# Shaping a minibinder for a Nocardiaceae helix-turn-helix transcriptional regulator

Target sequence: MLRDVAFGPDPGRCPLPGTGDPEERWLRAVAYGGQGRYARARAELARAASPGVSPALASLAASTRASLLRQLGSHAVASGYDGAALALVGRSRSADPADDGLLHEARCDALTGLAADALGCGRLTAAHRLLSRCRDYLSEVDDAHRLWRQHVRLDWVRAEVALASGDFGTATARAQAAVDRSAECPSVRHRVKSALLLAAAATGRPDSDLAVQTAERVLADSCEHGLLPLQWAAAMLLDGIRPSAAVREVRDECARTIVQRGGRFTI

Starting binder, 75 residues: MNYQEIKEFFKQLSPSELQRLNRYVTDGDDDDDDKVSFFLRKLKKLAKDAGDETFKQIVIIVALFLLIFYGQSDI

Folding the sequences together gives this model.
Amino acid sequence: MLRDVAFGPDPGRCPLPGTGDPEERWLRAVAYGGQGRYARARAELARAASPGVSPALASLAASTRASLLRQLGSHAVASGYDGAALALVGRSRSADPADDGLLHEARCDALTGLAADALGCGRLTAAHRLLSRCRDYLSEVDDAHRLWRQHVRLDWVRAEVALASGDFGTATARAQAAVDRSAECPSVRHRVKSALLLAAAATGRPDSDLAVQTAERVLADSCEHGLLPLQWAAAMLLDGIRPSAAVREVRDECARTIVQRGGRFTI
Amino acid sequence: MNYQEIKEFFKQLSPSELQRLNRYVTDGDDDDDDKVSFFLRKLKKLAKDAGDETFKQIVIIVALFLLIFYGQSDI
């Protein structure tokens, strides 16, 4: 039920079903975060970190908290939470096949989170090392069906590092890989984000038509599915490529709604 | 895009992000090309050579900067 909202075909569903256990609270937090309901997401994460939860779930709660911060510009603060997330699940370089699948997810999420934090702090070499660690870990587990989200996230951050480096060829290749993998997965949110990065990579072309067309589709899809942070990001990209009063209005309305829902942009 | 719209983009940046961006634009002694990011080289060059096509490039670079560092779901 909650996985169909957090990681499935109905990411905009609100209100969410009732919940009693910490894993369900984490899934609610992921879903609310995807909708840009930051205050609700923070409240659910606080409850997900109740005493007695597994290290994997505590780690996922911490890395999800980091994601909410990073989305609004607080990369240095987010790195503290991602570092704590990694510490909770150990820094083993080798995957143990006997380990629980949720533990694999938690380790990879902490690594890609730390890489994105490093990117936001301008530390590209550190980001590359963390991404290589995650890639090697995923290769050792070799369970692409279970860990589809981690594989998609790896390509996302690799694309973002490439964009920051001006390497539009690599950015396009990584964004396309994320689009291809997310097409085989149930999550609408992951397909929309992957397409957004493909649009960003297309800005490296001499002609802006592909970037504009792709970003317009992302804007429409994010709006249709209630994916406010992605809607805001798509509007921001479009306003940069081909400004219009209509796009500017969408961007500004998204930013106001994010604040109304408890989002705190970095000062 | 006009100057006022670019000004609005900068207003949305945090003080630390604005300081970082300002350092990139004003820093005259960067590393060799292999070590300088796309954003550093483009911003430094465009700040020195303003014009209509230059304003378009500035806006694209700022939009990419904002996209990478703000406002998108990643979990």
């Amino acid at each position: 039920m909650l996985r169909d909202v957090a990681f499935g075909p109905d990411p905009g569903r609100c209100p969410l079903p009732g919940t009693g256990d910490p894993e369900e609270r984490w899934l609610r937090a992921v879903a609310y975060g995807g909708q840009g309901r930051y205050a609700r997401a923070r409240a659910e994460l606080a409850r997900a970190a109740s005493p007695g939860v597994s290290p994997a779930l505590a780690s996922l709660a911490a890395s999800t908290r980091a994601s909410l911060l990073r989305q609004l510009g607080s990369h240095a603060v987010a790195s503290g939470y991602d570092g704590a997330a990694l510490a909770l699940v150990g820094r083993s370089r080798s995957a143990d096949p006997a380990d629980d699948g949720l533990l694999h997810e938690a380790r990879c999420d902490a690594l890609t989170g730390l890489a994105a934090d490093a990117l936001g702090c301008g530390r590209l070499t550190a980001a590359h090392r963390l991404l290589s660690r995650c890639r090697d870990y995923l290769s050792e587990v070799d369970d692409a069906h279970r860990l589809w989200r981690q594989h998609v996230r790896l390509d996302w951050v690799r694309a973002e590092v490439a964009l920051a480096s001006g390497d539009f060829g690599t950015a396009t290749a990584r964004a396309q890989a994320a689009v291809d993998r997310s097409a085989e997965c149930p999550s609408v949110r992951h397909r929309v984000k992957s397409a957004l990065l493909l649009a960003a990579a297309a800005t490296g072309r001499p002609d802006s038509d592909l970037a504009v067309q792709t970003a317009e589709r992302v804007l429409a899809d994010s709006c249709e599915h209630g994916l406010l942070p992605l809607q805001w990001a798509a509007a921001m990209l479009l306003d940069g490529i081909r400004p219009s009063a209509a796009v500017r209005e969408v961007r500004d309305e998204c930013a106001r709604t994010i604040v109304q829902r408890g989002g705190r942009f970095t000062i | 895009m006009n100057y006022q719209e670019i000004k609005e983009f900068f207003k949305q940046l945090s003080p630390s992000e604005l300081q970082r961006l300002n350092r990139y634009v004003t820093d005259g002694d960067d590393d060799d090309d292999d070590k300088v990011s796309f954003f550093l080289r483009k911003l430094k060059k465009l700040a020195k050579d303003a014009g209509d096509e230059t304003f378009k490039q500035i806006v694209i670079i700022v939009a990419l900067f904002l996209l990478i560092f703000y406002g998108q779901s990643d979990i």

The site on this regulator was mostly helical. It combined hydrophobic side chains such as L119, F168, L196, W232 and L237 with polar ones such as S63, T64 and S67, and positively charged ones such as R70, R153 and R189.

Every structure and binding outcome here was predicted by a computer model, and none was measured. Each design was made by mutating the best sequence so far, called the template, and was compared with it.

## Design 1

The binder received F38->Q in helix 3, plus Y70->N and G71->W in its tail. The starting binder had no reliable placement on the target, so the old contacts were unknown. This design was predicted to bind more weakly and was dropped. Its placement was also uncertain, leaving the decline unexplained.

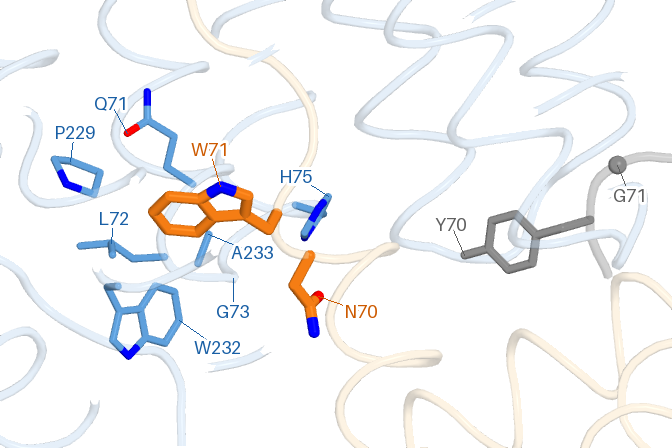
Binder G71->W and Y70->N near target L72, H75 and W232, with the old binder overlaid on the new pose (old side chains gray, new ones orange, target residues blue). Here and below, any dashes link polar atoms that lie close in one sampled model; the text goes by what most predictions agree on, which may be fewer bonds.

## Design 2

G71->E, S73->K and I75->V changed the binder's tail, whose original contacts were unknown. Predicted binding was weaker, and the template stayed. Again there was no trustworthy pose from which to infer a cause.

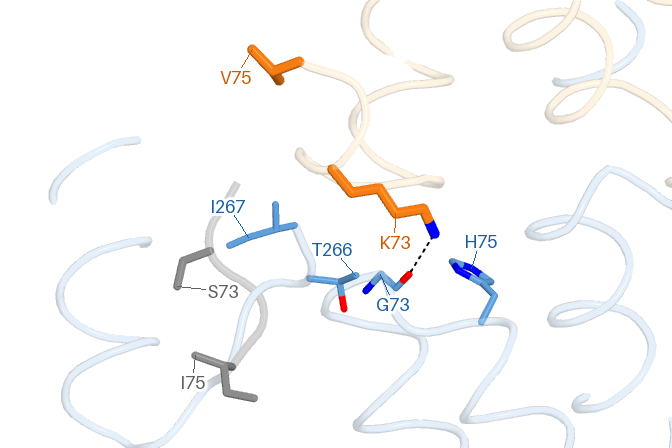
Binder I75->V and S73->K near target H75, T266 and I267, with the old binder overlaid on the new pose.

## Design 3

Q19->M replaced a glutamine with no known partners in binder helix 2. The design was predicted to bind more tightly and became the template. The binder now had a credible pose, with M19 grazing target W232. Methionine may suit that aromatic surface better than a polar amide, though so light a contact hardly explains the whole change.

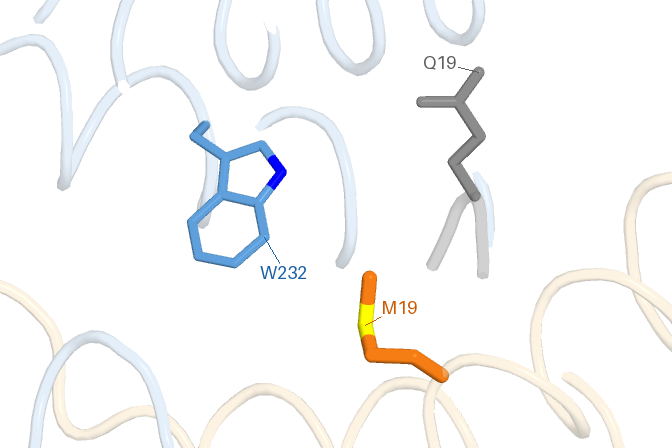
Binder Q19->M beside target W232, with the old binder overlaid on the new pose.

## Design 4

K11->R and S73->G altered binder residues that rested against target L124 and L230, respectively. Predicted binding was essentially unchanged, and neither mutation was kept.

R11 still met L124, while the G73 backbone hydrogen-bonded to target R189. Binder Q72 gained hydrogen bonds to target Y38 and the Q71 backbone, but binder D74 left target W156. These changes may have cancelled out.

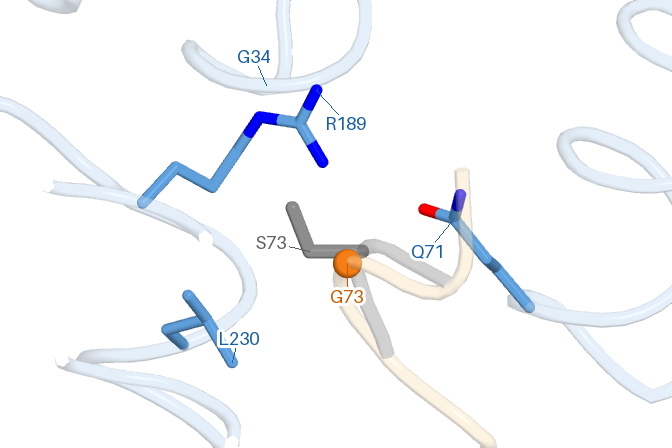
Binder S73->G with target Q71, R189 and L230.

## Design 5

This design combined L67->V, F69->Y and I75->Q. Binder L67 had touched target L196 and A233, and F69 had touched target H75 and G120. Binder I75 lay against target V30 and S67, its backbone bonded to R189 and H190. The design was predicted to bind about as well as the template, which stayed.

V67 traded A233 for target L237, and Y69 kept the same partners. Q75 hydrogen-bonded to target S63, T64, D109 and R153. Binder R23 also came near the like-charged target R251, possibly offsetting any benefit.

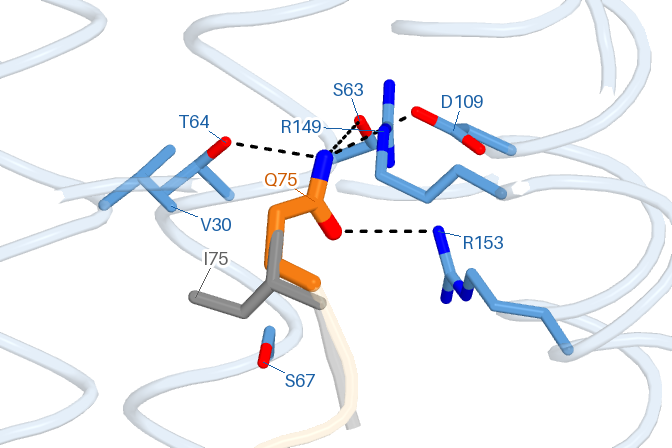
Binder I75->Q among target S63, T64, D109 and R153.

## Design 6

The mutations were Y70->M, S73->F and D74->H. Binder Y70 had nestled against target L72, G73, W232 and F265, and binder S73 against L230. Binder D74 had formed a salt bridge with target R70, hydrogen-bonded to S67 and R153, and touched W156.

Predicted binding became far weaker, and the design was discarded. No reliable pose remained. Losing an acid beside arginines was a plausible cause, but so were removing the tyrosine ring and adding bulk at position 73.

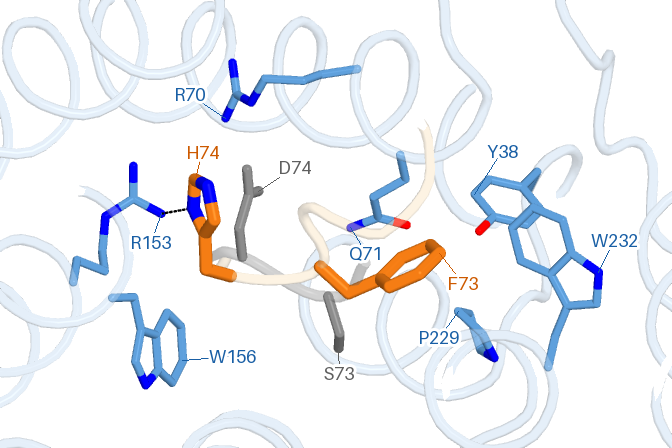
Binder D74->H and S73->F near target R70, R153 and W156.

## Design 7

K7->I and K11->R in helix 1 accompanied I75->Q. Binder K7 had touched target A164 and S165, K11 had touched L124, and I75 had sat against V30 and S67. The model predicted tighter binding, and all three entered the template.

I7 only brushed target L163 and A164, while R11 added a hydrogen bond to the A164 backbone. Q75 hydrogen-bonded to target S63, T64, R149 and R153, as an isoleucine side chain cannot. Binder helix 4 also gained contacts with target L237 and I241. Better polar pairing may have helped, but no mutation was isolated, and both R11 and Q75 had appeared in neutral designs.

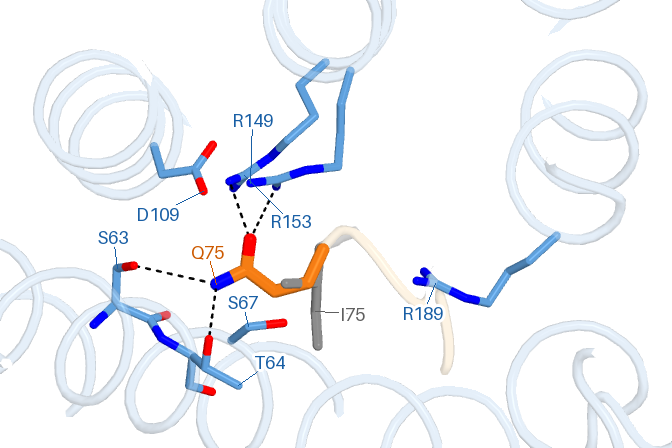
Binder I75->Q among target S63, T64, R149 and R153.

## Design 8

I60->M changed a binder helix 4 residue that contacted target T203 and I241. Predicted binding held level, so isoleucine stayed. M60 kept only T203, and binder A63 lost target L237, suggesting that these contacts could loosen at little cost.

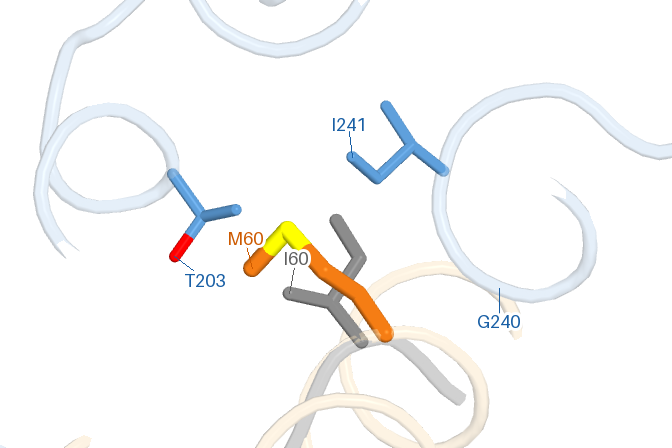
Binder I60->M beside target T203, G240 and I241.

## Design 9

F69->W was paired with G71->A. Binder F69 had rested on target H75 and G120, while G71 made backbone-to-backbone hydrogen bonds with target Q71 and L230. The pair was predicted to bind far more weakly and was dropped.

W69 kept its neighbors, but A71 bonded to target K193 in place of the old partners. Binder helix 4 lost contacts with target A200, L237 and I241. Glycine allows backbone shapes that alanine disfavors, which may have mattered, although the larger ring could also have shifted the helix.

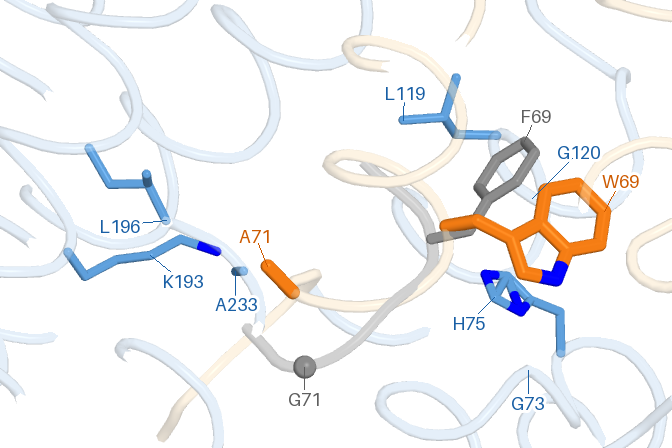
Binder F69->W and G71->A with target H75, G120 and K193.

## Design 10

L64->F enlarged a binder helix 4 residue lying against target F168 and A200. There was no real change in predicted binding, and leucine was retained. F64 touched target L163 and F168, while binder I60 lost target I241 and binder R11 gained packing against A164. The ring seemed merely to redistribute contacts.

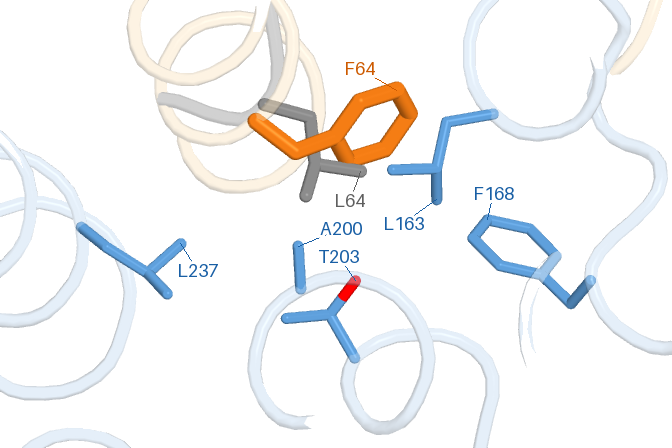
Binder L64->F among target L163, F168 and A200.

## Design 11

L67->V came alone this time, at a helix 4 position touching target L196, A200 and L237. The design was predicted to bind more tightly and became the template.

V67 kept L196 and L237 and gained no partners, so the contacts did not explain the improvement. A compact side chain may have fitted more comfortably, though in design 5, alongside other mutations, it had brought no net gain.

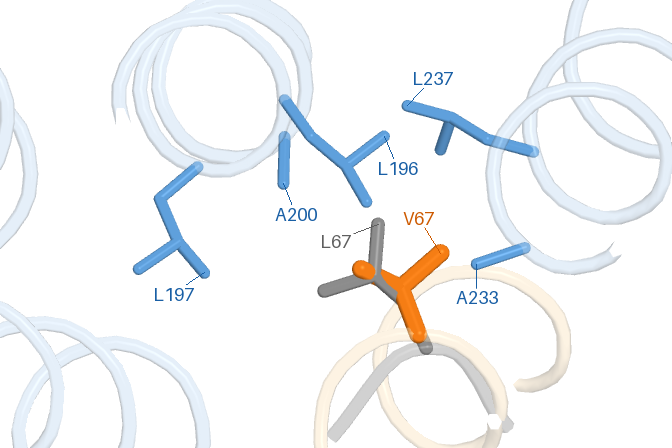
Binder L67->V among target L196, A200 and L237.

## Design 12

The binder received Q4->R, P15->G and Q72->Y. Q4 had hydrogen-bonded to the target's S165 backbone, P15 had sat against target G73 and H75, and Q72 had skimmed target Q71, K193 and L230. Predicted binding fell sharply, and the template stayed.

R4 found no lasting partner, G15 only grazed target T266, and Y72 leaned on K193. Binder D27 also approached the like-charged target D239. Losing the hydrogen bond and the rigid proline may have loosened helices 1 and 2, but the mutations' effects could not be separated.

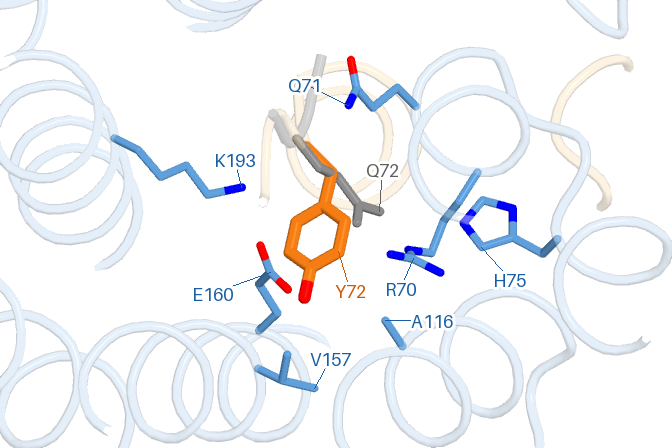
Binder Q72->Y near target Q71, E160 and K193.

## Design 13

Y3->R was combined with F69->Y. Binder Y3 had touched target F168, and F69 had touched target H75, L119 and G120. Tighter binding was predicted, and both mutations were carried forward.

R3 kept F168 and reached target G204, hydrogen-bonding to its backbone. Y69 retained the same partners. Arginine can lie along a ring while donating a hydrogen bond, a possible explanation, although neither mutation was tested alone.

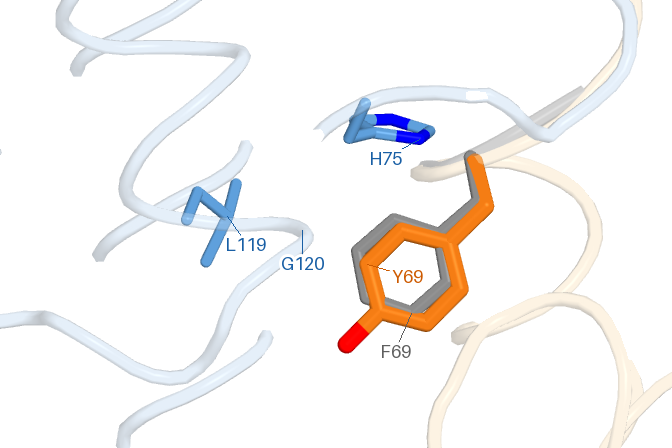
Binder F69->Y against target H75, L119 and G120.

## Design 14

This design carried N22->V, D27->M and I68->N. Binder N22 had grazed target R251, with which D27 formed a salt bridge. Binder I68 had fitted among target L119, E160, L163 and A164. The result was predicted to bind much more weakly and was set aside.

V22 and M27 made no steady contacts, and N68 kept only E160. Binder P15 and M19 also lost their earlier partners. Putting an amide in a largely hydrophobic patch was a likely cost, though the other mutations may have contributed.

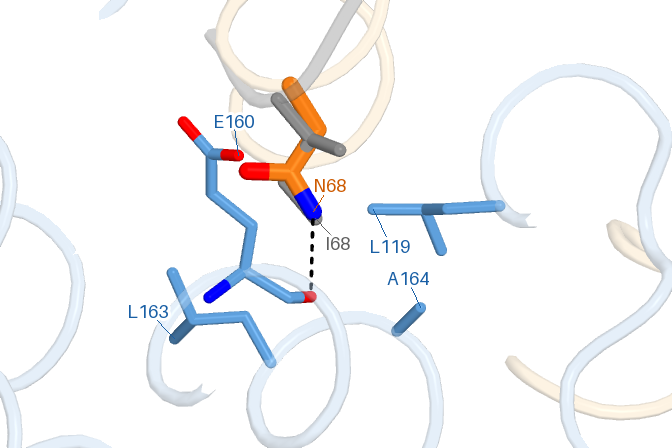
Binder I68->N among target L119, E160, L163 and A164.

## Design 15

D27->E lengthened the binder acid paired with target R251, and D29->K changed a loop residue with no steady target contact. Predicted binding was about the same, and neither was adopted.

E27 lost the salt bridge and sat near the like-charged target D252, K29 remained free, and binder I60 lost target I241. The salt bridge therefore appeared dispensable.

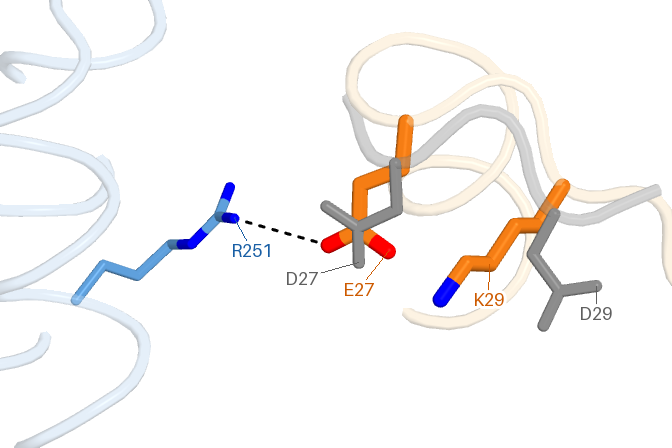
Binder D27->E and D29->K with target R251.

## The best design

Design 13 was the best overall, predicted to bind far more tightly than the start and with a confidently modelled interface. It carried Y3->R, K7->I, K11->R, Q19->M, L67->V, F69->Y and I75->Q.

Final sequence: MNRQEIIEFFRQLSPSELMRLNRYVTDGDDDDDDKVSFFLRKLKKLAKDAGDETFKQIVIIVALFLVIYYGQSDQ

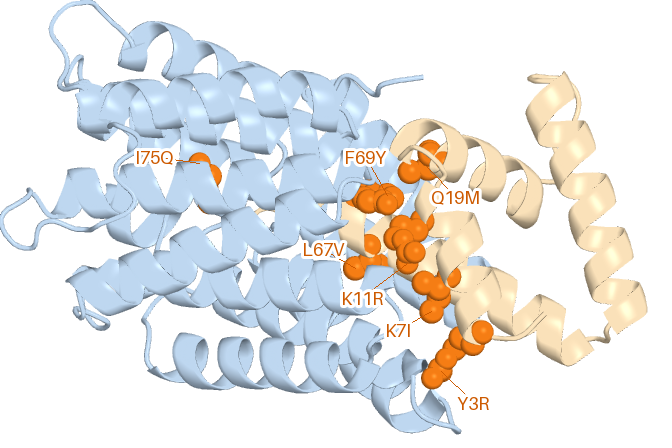
The final complex, with the target pale blue, the binder pale orange and side chains that differ from the start as orange spheres.

## What this target wants from a binder

The predictions favored a hydrophobic face on binder helix 4, with L64 against target F168 and A200, a compact V67 against L196 and L237, and I68 against L119 and L163. Binder position 69 accepted phenylalanine or tyrosine beside target H75. On helix 2, methionine at 19 lay against target W232. Only M19 and V67 improved predicted binding as single mutations.

In the tail, the favored binder placed an aromatic Y70 against target W232, paired the G71 backbone with target Q71, and offered an acidic D74 to target R70 and R153. Its polar Q75 bonded to target S63 and T64. On helix 1, the long donors R3, Q4 and R11 reached the target backbone at G204, S165 and A164.

The predictions disfavored combinations that replaced binder G71, removed Y70 and D74, replaced Q4 and P15, or made position 68 polar, though each warning came from grouped mutations. Methionine at 60, phenylalanine at 64 and the paired changes at 27 and 29 offered no predicted advantage.